# An antibody Fv against a PqqD family chaperone

The target is a PqqD family peptide modification chaperone from Pseudomonadota. The site is made mostly of helical surface and adjoining loops.

Target sequence: MELAIDRCAILQPTGCVVRPQQEGYLFYNARTDELHLVPEAGFLIYQLCDGLRTVDEIEQWLAQASSEPRPATSEALGRFLDALVARGIVEALDEPH

Starting Fv: VH: QVQLQQSGAELVKPGASVKLSCKASGYTLTGDFIYWVKQRPGQGLEWIGEIREYYGRKNFNEKFKSKATLTVDKSSSTAYMQLSSLTSEDSAVYYCTRGMNMDYWGQGTLVTVSA VL: DIQMTQSPASLSVSVGETVTITCRASENVNLLLAWYQQKQGKSPQLLVYAASNLADGVPSRFSGSGSGTQYSLKINSLQSEDFGSYYCQHQLRKEHTFGGGTKLEIK

Computed backbone of the complex, before any changes:
Amino acid sequence: MELAIDRCAILQPTGCVVRPQQEGYLFYNARTDELHLVPEAGFLIYQLCDGLRTVDEIEQWLAQASSEPRPATSEALGRFLDALVARGIVEALDEPH
Amino acid sequence: QVQLQQSGAELVKPGASVKLSCKASGYTLTGDFIYWVKQRPGQGLEWIGEIREYYGRKNFNEKFKSKATLTVDKSSSTAYMQLSSLTSEDSAVYYCTRGMNMDYWGQGTLVTVSA
Amino acid sequence: DIQMTQSPASLSVSVGETVTITCRASENVNLLLAWYQQKQGKSPQLLVYAASNLADGVPSRFSGSGSGTQYSLKINSLQSEDFGSYYCQHQLRKEHTFGGGTKLEIK
């Protein structure tokens, strides 16, 4: 298990253009001219990347919208957030210290 | 489990400032989420803003950004809201809450700005 | 900013009736919606979080439902202690906006 993103990290949108599709959401990154399909469940994670919530807080809010246990979603959450950062859909703010 | 005790009623003149307090006793999961709510007489609830007890991060309803200042004293588990440049529109009951979903509410503090 | 439109604004009903209150968000709030009850002269209390989960101590005659932009609070077999005001609130965006409220009055 690898968790690249710090649970205290705060993420915000980078300004992609977002359009709903039949099975998820299409993200257009105007800086890279790339299109990325984000699944329905991943869109909620994106919406919670609001520049205020930590990764740990995002997990807490997601857990409320699901009846499933949290431990498995923590690993998936970290990998998904890493992917959003790598695709330029969200960006990390400076680490608080 | 958690009880929130708010400071007593305030009667103040226009243009003044007041500082309201909200002391927590007991423990709850997600208790570091602190919110403030305004309710004018006979009116609905208005979300003012939030502060995280541990990280100190704040966020405000745009309407209240220049009106309210939020702080917290972690050692006493006491949250504060200062309201500045008071007008009659600020006459209301002010509630504090703790918990991610506003799980626990204080009893409210009545602020009356009298002409 | 997400607007919350709550209806009806007021409702007169008798004990034992079933009541449904609705809340419409201007955007999809993805189940991050809460309901609060405020009895006359008291502080509000959490009833429902995440659209459908009852808060601790809330009677099972209360239920929340909905998804996307449309949510409802249902009270089955209304009791005398249920009269008061009810508010929805979204918790998705930075500003956790309340609906305008529904006053539930005895008929």

Numbering runs sequentially along each chain rather than following an antibody scheme. Binder residues are marked VH or VL, and unmarked residues belong to the target. All structures here are computer models, and every effect on binding is predicted from them, not measured.

In the starting design, VH Arg52 and VH Arg57 form salt bridges with Glu57, and VH Asn59 rests on Leu52. VH Met100 lies across Gln60, Trp61 and Gln64, while VL Gln91 and VL His96 also meet Trp61. VL Asn30 and VL Leu92 contact Gln47. Each trial is compared with the parent sequence, the best design up to that point.

## The light-chain loops and the helix around Trp61

Trial 1 combines VL N53H with VL K94Y and scores far below the parent sequence. VL Asn53 in CDR-L2 only grazes Gln64, and VL Lys94 in CDR-L3 has similarly slight contact with Asp50. The substitutions put rings at both positions and remove a positive charge near an acidic residue. The variant cannot be placed reliably on the target, so contacts do not explain the loss.

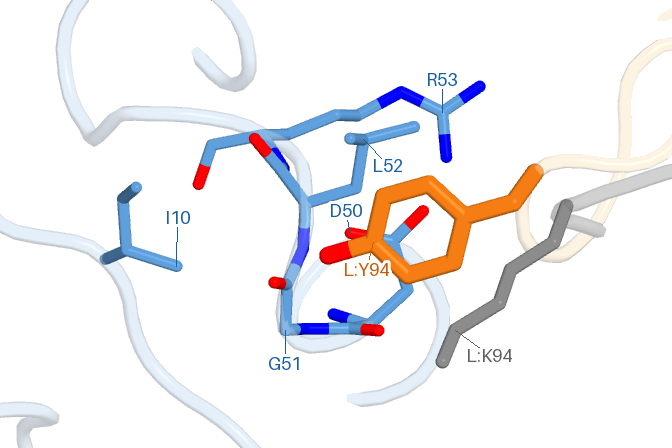
VL K94Y laid onto the parent's pose near Asp50, Leu52 and Arg53, with the old side chain gray, the new one orange and target residues blue. The close-ups each come from a single predicted structure, whose polar contacts are dashed; some don't hold up in repeat predictions, and the text doesn't count them.

In trial 2, VH M100T and VL Y49S are predicted to be severely damaging. Threonine is short and branched, and probably cannot span Gln60, Trp61 and Gln64 as the CDR-H3 methionine does. Framework residue VL Tyr49 merely brushes Gln64, although its ring may also support nearby loops. No dependable pose emerges, and either substitution could be responsible.

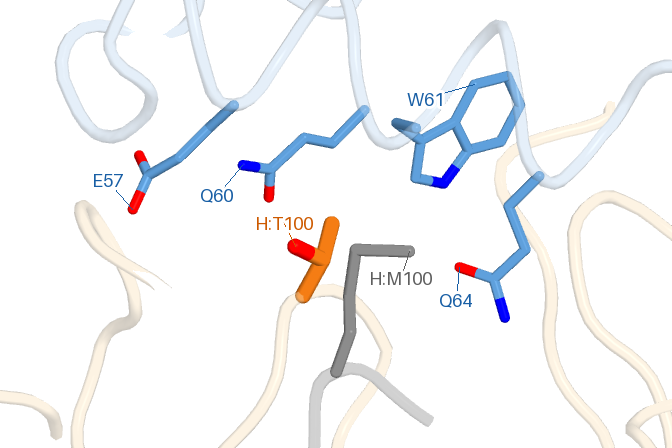
VH M100T beside target residues Gln60, Trp61 and Gln64.

Trial 3, VH R52E with VL H96Q, underperforms by a wide margin in silico. In the parent, VH Arg52 of CDR-H2 lies against Glu57 and pairs with its charge, while VL His96 of CDR-L3 rests on Trp61. The variant's placement is uncertain, but glutamate would be expected to repel Glu57, and glutamine offers Trp61 no ring to lean on.

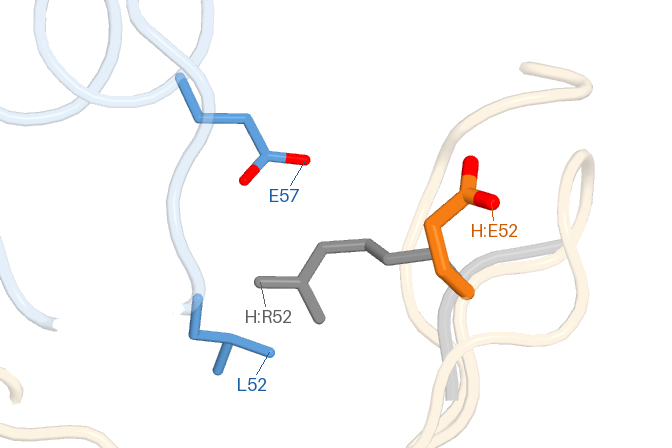
VH R52E laid onto the parent's pose, with Leu52 and Glu57.

Trial 4 introduces VL N30S and VL N53K, and the pair outperforms the parent in silico. Serine in CDR-L1 keeps both of the asparagine's interactions, touching Leu44 and hydrogen bonding to Gln47. VL Lys53 replaces a marginal contact with hydrogen bonds to the backbone of Gln64 and Ser66. A long, positive side chain suits the exposed carbonyls at a helix end, which may explain the gain, though neither change is tested alone. Both substitutions are carried forward.

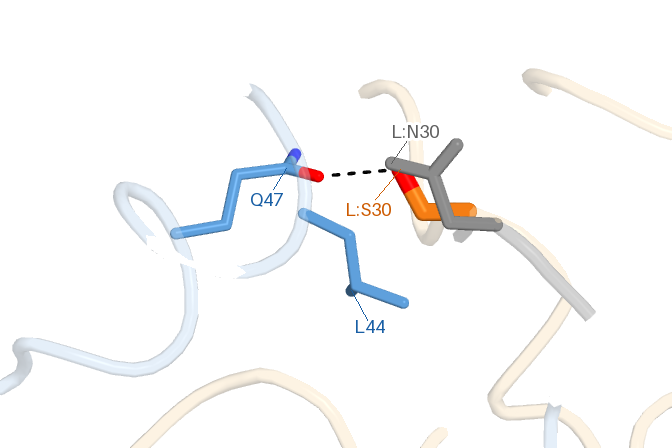
VL N30S next to Leu44 and Gln47.

Trial 5 pairs VH R52Y with the reversion VL S30N and scores far below the new parent. No trustworthy pose is found. Both serine and asparagine at VL position 30 have already engaged Leu44 and Gln47, so suspicion falls more on the tyrosine, which cannot replace arginine's salt bridge to Glu57.

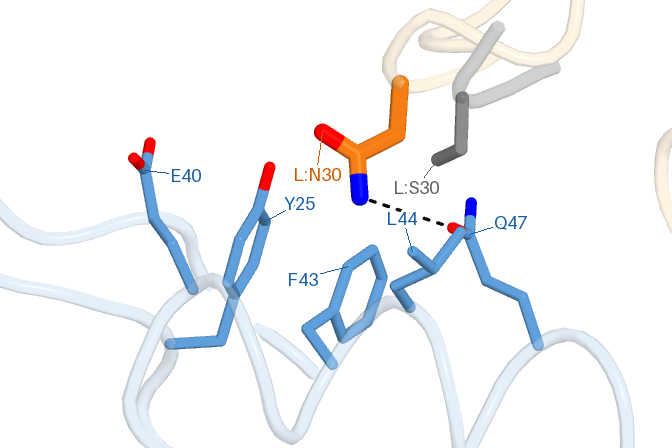
VL S30N among Tyr25, Phe43, Leu44 and Gln47.

With VH Y35M and VH M100K, trial 6 underperforms heavily in silico. VH Tyr35 in CDR-H1 sits at the fringe of Trp61, whereas VH Met100 covers that ring along with Gln60 and Gln64. A charge in this packed spot could be costly, as could the loss of the tyrosine ring, but the modelled complex is too uncertain to tell.

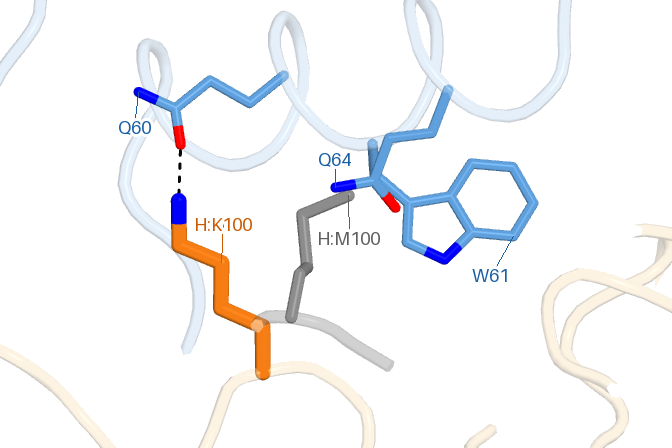
VH M100K with Gln60, Trp61 and Gln64.

## CDR-H3 and the surface between Leu44 and Trp61

VH M100L and VL L92I, in trial 7, are predicted to be tolerated, with no clear gain, so the parent stays. Leucine covers Gln60, Trp61 and Gln64 as methionine does, suggesting that a nonpolar chain of similar size is enough. Isoleucine in CDR-L3 keeps the contact with Gln47 and the hydrogen bond from its own backbone to Arg53. It also reaches Leu48, without evident net benefit.

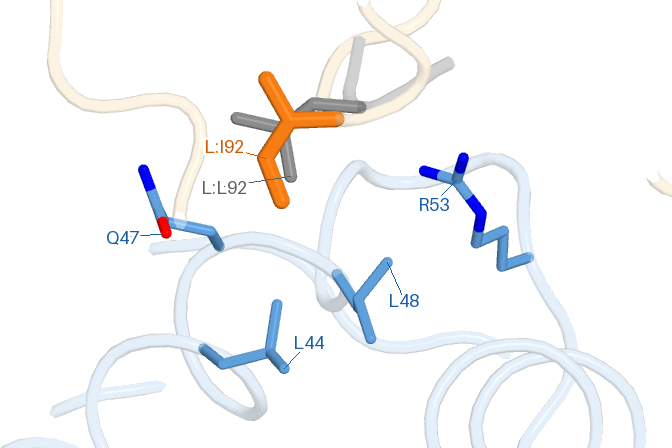
VL L92I beside Gln47, Leu48 and Arg53.

Trial 8 makes VH N59L and VL L32G, which together score far below the parent. VH position 59 rests on Leu52 with either side chain. In CDR-L1, however, glycine gives up nearly all of leucine's packing against Trp61. VL Gln91 loses that ring too, and the backbone of VL Asn28 no longer bonds to Gln47. New contacts from VH Tyr55 to Ile10 and VL Leu92 to Trp61 do not compensate. A gap beside the tryptophan is a plausible cause.

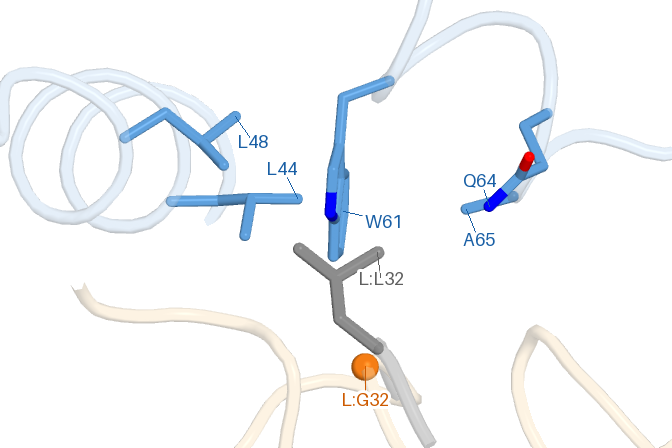
VL L32G facing Leu44, Leu48, Trp61 and Ala65.

Trial 9, VH N101Q with VL L92V, scores level with the parent and is not kept. The longer amide in CDR-H3 still hydrogen bonds to Gln64. Valine still meets Gln47 but loses the backbone bond to Arg53. The pose shifts: VH Phe33 gains Arg53, VH Tyr55 gains Pro96, and VH Arg52 bonds to the Leu52 backbone. Meanwhile VH Met100 leaves Gln60 and Gln64, and VL Lys53 releases the Gln64 backbone. Gains and losses appear to cancel.

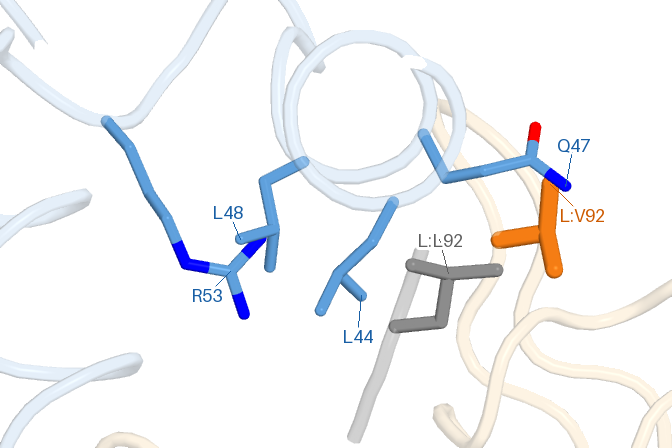
VL L92V near Gln47, Leu48 and Arg53.

In trial 10, VH M100F and VL S30Y are predicted to be damaging. Phenylalanine keeps Gln60 and Trp61 but misses Gln64. Tyrosine stays against Leu44 and trades serine's hydrogen bond to Gln47 for one to Glu40, while VL Asn28 also loses its backbone bond to Gln47. CDR-H2 picks up contacts with the Leu52 backbone, Leu93 and Pro96, but these seem a poor exchange for those lost at the two glutamines.

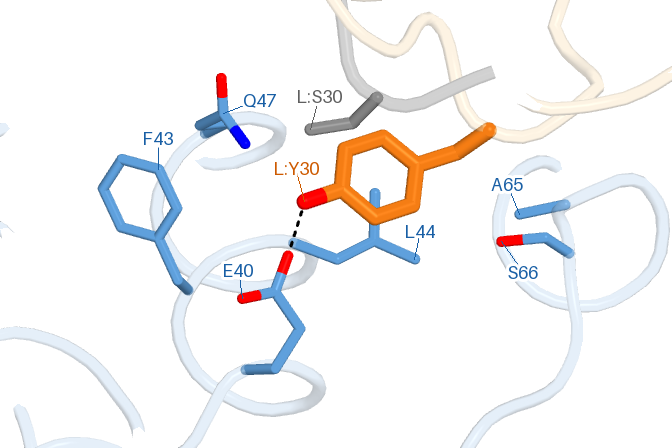
VL S30Y with Glu40, Phe43, Leu44 and Gln47.

Trial 11 joins VH N101S to VL L32Y and underperforms sharply in silico. The parent residues bond to Gln64 and pack against Trp61, respectively, and the variant has no reliable pose for comparison. Serine may be too short to reach Gln64, and tyrosine may be too bulky for the space leucine fills.

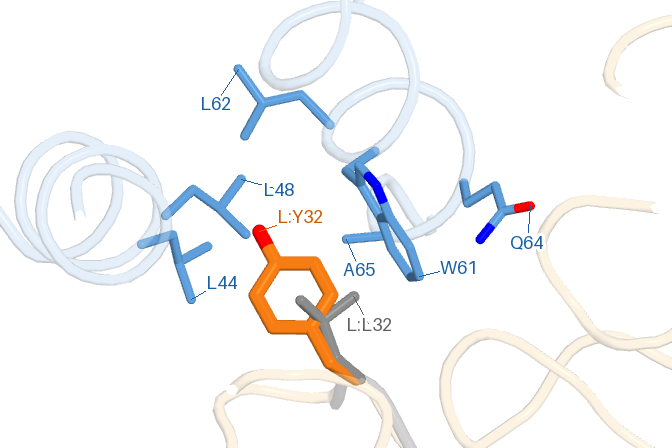
VL L32Y amid Leu44, Leu48, Trp61 and Ala65.

VH Y35Q and VL L32V put trial 12 below the parent in silico. Glutamine lacks even the tyrosine's faint contact with Trp61. Valine touches both Leu48 and Trp61, but the Fv moves. VL Ala50 settles against Trp61 and Ala65, VL Lys53 exchanges its bond to the Gln64 backbone for packing against Ala65, and VH Met100 loses Gln60 and Gln64. Taken with the glycine and tyrosine variants, this suggests that leucine is well sized for VL position 32, although each variant carries a second change.

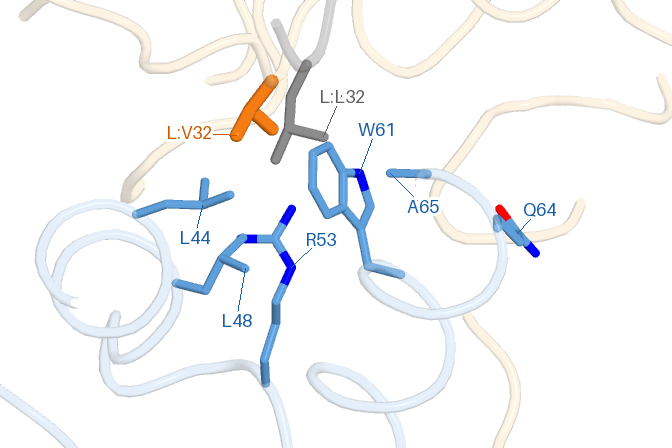
VL L32V beside Leu48, Trp61, Gln64 and Ala65.

## The heavy-chain loops around Glu57

Trial 13 brings in VH F33Y and VH K58T and is predicted to be advantageous. VH Phe33 in CDR-H1 lies against Glu57, whereas tyrosine packs against Trp61 and hydrogen bonds to both Gln60 and Trp61. A ring tipped with a hydroxyl suits this mix of aromatic and polar surface. In CDR-H2, VH Lys58 only skims Leu52, and threonine makes no lasting contact. The new bonds offer the likelier explanation, but an indirect contribution from threonine remains possible. Both substitutions enter the parent sequence.

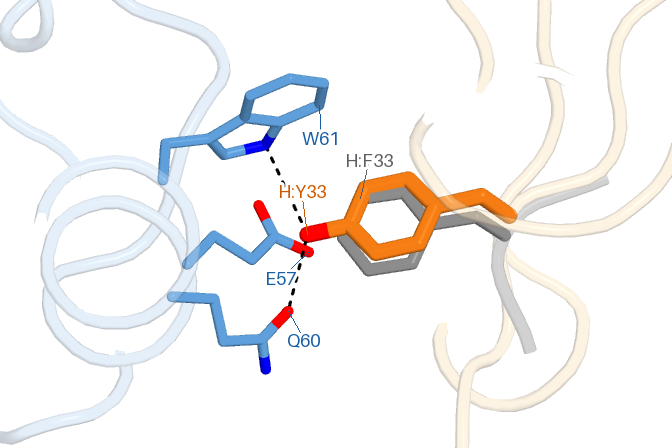
VH F33Y with Glu57, Gln60 and Trp61.

Trial 14, VH R52K with VL L92V, scores below this parent. Lysine keeps the salt bridge to Glu57 but not arginine's packing against it. Valine holds Gln47 and, as in trial 9, loses the backbone bond to Arg53. Added contacts from VL Leu32 to Leu44 and VL Ala50 to Gln64 do not make up the difference. Two small losses may be adding up.

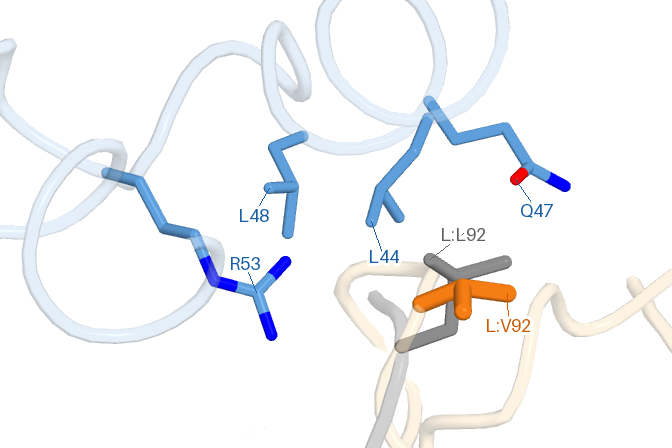
VL L92V alongside Leu44, Gln47 and Arg53.

In trial 15, VH R52K and VL L31K are predicted to be tolerated, leaving the parent unchanged. VH Lys52 again retains only the salt bridge to Glu57. VL Leu31 in CDR-L1 hardly reaches Ala65, and its replacement has no consistent target contact. Elsewhere, VL Arg93 gains a hydrogen bond to the Gln47 backbone. Positive charge may supply most of what VH position 52 needs.

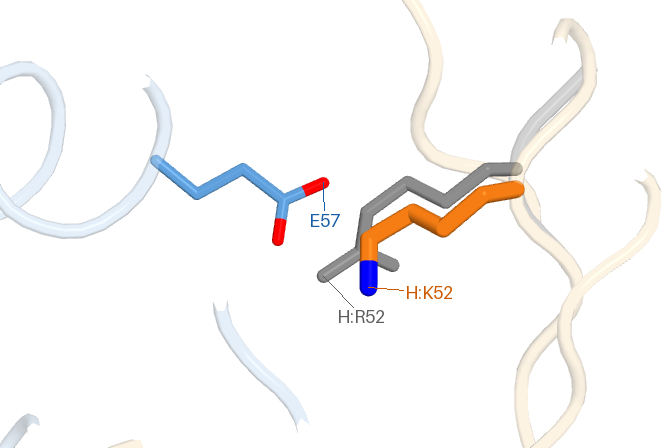
VH R52K opposite Glu57.

Trial 16 combines VH R52K with VH M100K and underperforms in silico. The Glu57 salt bridge persists without the packing. VH Lys100 still lies on Trp61 and now hydrogen bonds to Gln64, but gives up methionine's packing against Gln60 and Gln64. VL Ala50 gains contact with Gln64. Since VH R52K is tolerated in trial 15, the likelier cost is a charged tip where a nonpolar chain fits better.

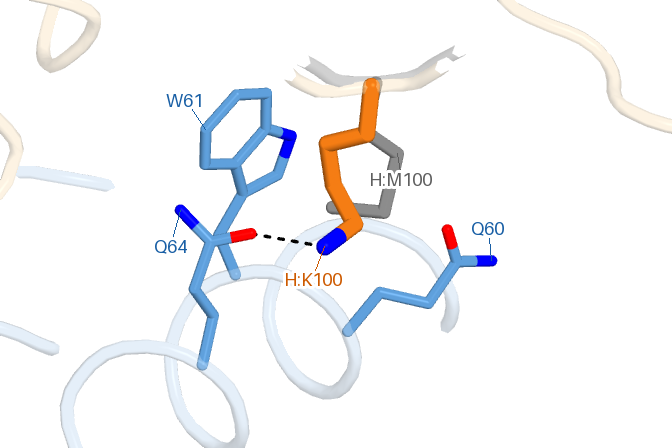
VH M100K against Gln60, Trp61 and Gln64.

## Light-chain positions near Asp50 and Ser66

VH R52K and VL K94P, in trial 17, score about the same as the parent and are not adopted. Here VH Lys52 forms no salt bridge and only grazes Leu52 and Glu57. Proline swaps a faint contact with Asp50 for an equally faint one with Leu52, and VL Leu32 gains Leu44. The contacts do not explain why losing the salt bridge carries no net cost, which cautions against calling that bond essential.

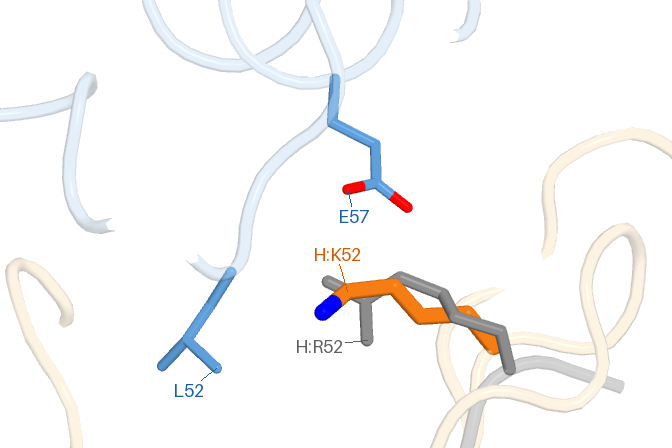
VH R52K near Leu52 and Glu57.

Trial 18 makes VL K53D and VL R93F, a pair predicted to be strongly damaging. In the parent, VL Lys53 donates hydrogen bonds to the backbone of Gln64 and Ser66, and VL Arg93 lies loosely by Gln47, Asp50 and Arg53. The variant cannot be positioned with confidence. Aspartate's side chain cannot donate those bonds, and both substitutions make the Fv less positive toward an acidic target, so either may contribute.

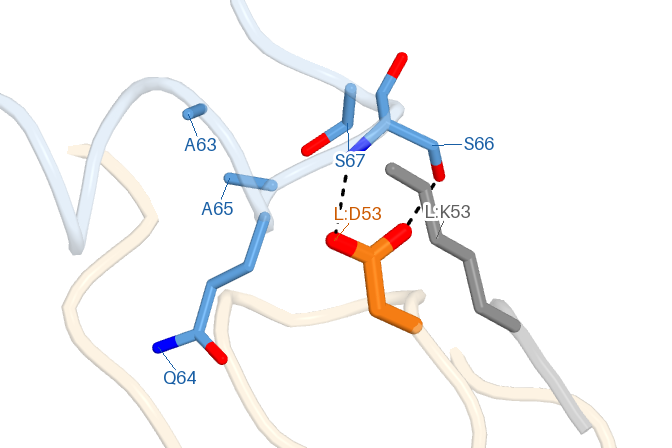
VL K53D beside Gln64, Ala65 and Ser66.

## The interface as a whole

The best design is that of trial 13, which scores above the start and carries VH F33Y, VH K58T, VL N30S and VL N53K.

Final Fv: VH: QVQLQQSGAELVKPGASVKLSCKASGYTLTGDYIYWVKQRPGQGLEWIGEIREYYGRTNFNEKFKSKATLTVDKSSSTAYMQLSSLTSEDSAVYYCTRGMNMDYWGQGTLVTVSA VL: DIQMTQSPASLSVSVGETVTITCRASENVSLLLAWYQQKQGKSPQLLVYAASKLADGVPSRFSGSGSGTQYSLKINSLQSEDFGSYYCQHQLRKEHTFGGGTKLEIK

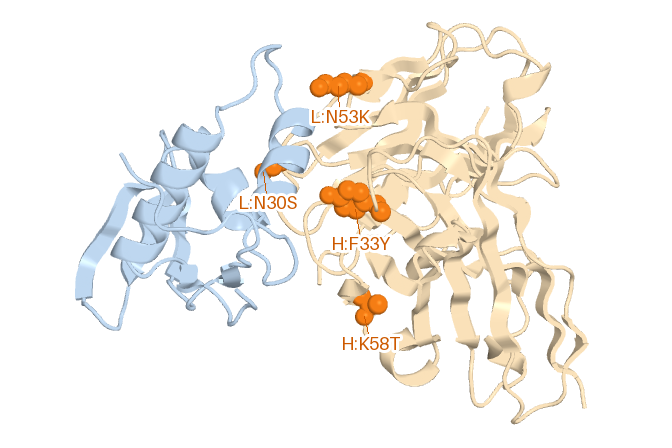
The whole final complex, with the target pale blue, the binder pale orange and side chains that differ from the start as orange spheres.

This interface is predicted with moderate confidence, and because the substitutions come in pairs, preferences at single positions are inferences.

The predictions favor a binder that surrounds Trp61. That means a medium-sized nonpolar chain at VH position 100, either methionine or leucine, along with leucine at VL position 32 and a tyrosine at VH position 33 that both packs and hydrogen bonds. VL Gln91 and VL His96 complete the enclosure.

Around this core, they favor positive charge and hydrogen-bond donors. VH Arg52 and VH Arg57 pair with Glu57, and lysine sometimes substitutes at VH position 52 but brings no gain. VL Lys53 reaches the backbone of Gln64 and Ser66, an amide at VH position 101 meets Gln64, and a small polar residue at VL position 30 meets Gln47. Leucine or isoleucine at VL position 92 preserves the backbone bond to Arg53. VH Asp32 remains close to the like-charged Glu57, a possible liability that is untested.

The predictions argue against acidic or aromatic residues at VH position 52, against threonine, lysine or phenylalanine at VH position 100, and against shrinking or enlarging VL Leu32. Variants with histidine or aspartate at VL position 53, or without VH Tyr35, also fare poorly. Extra peripheral contacts bring no predicted gain when they come at the expense of those with Gln47, Trp61 or Gln64.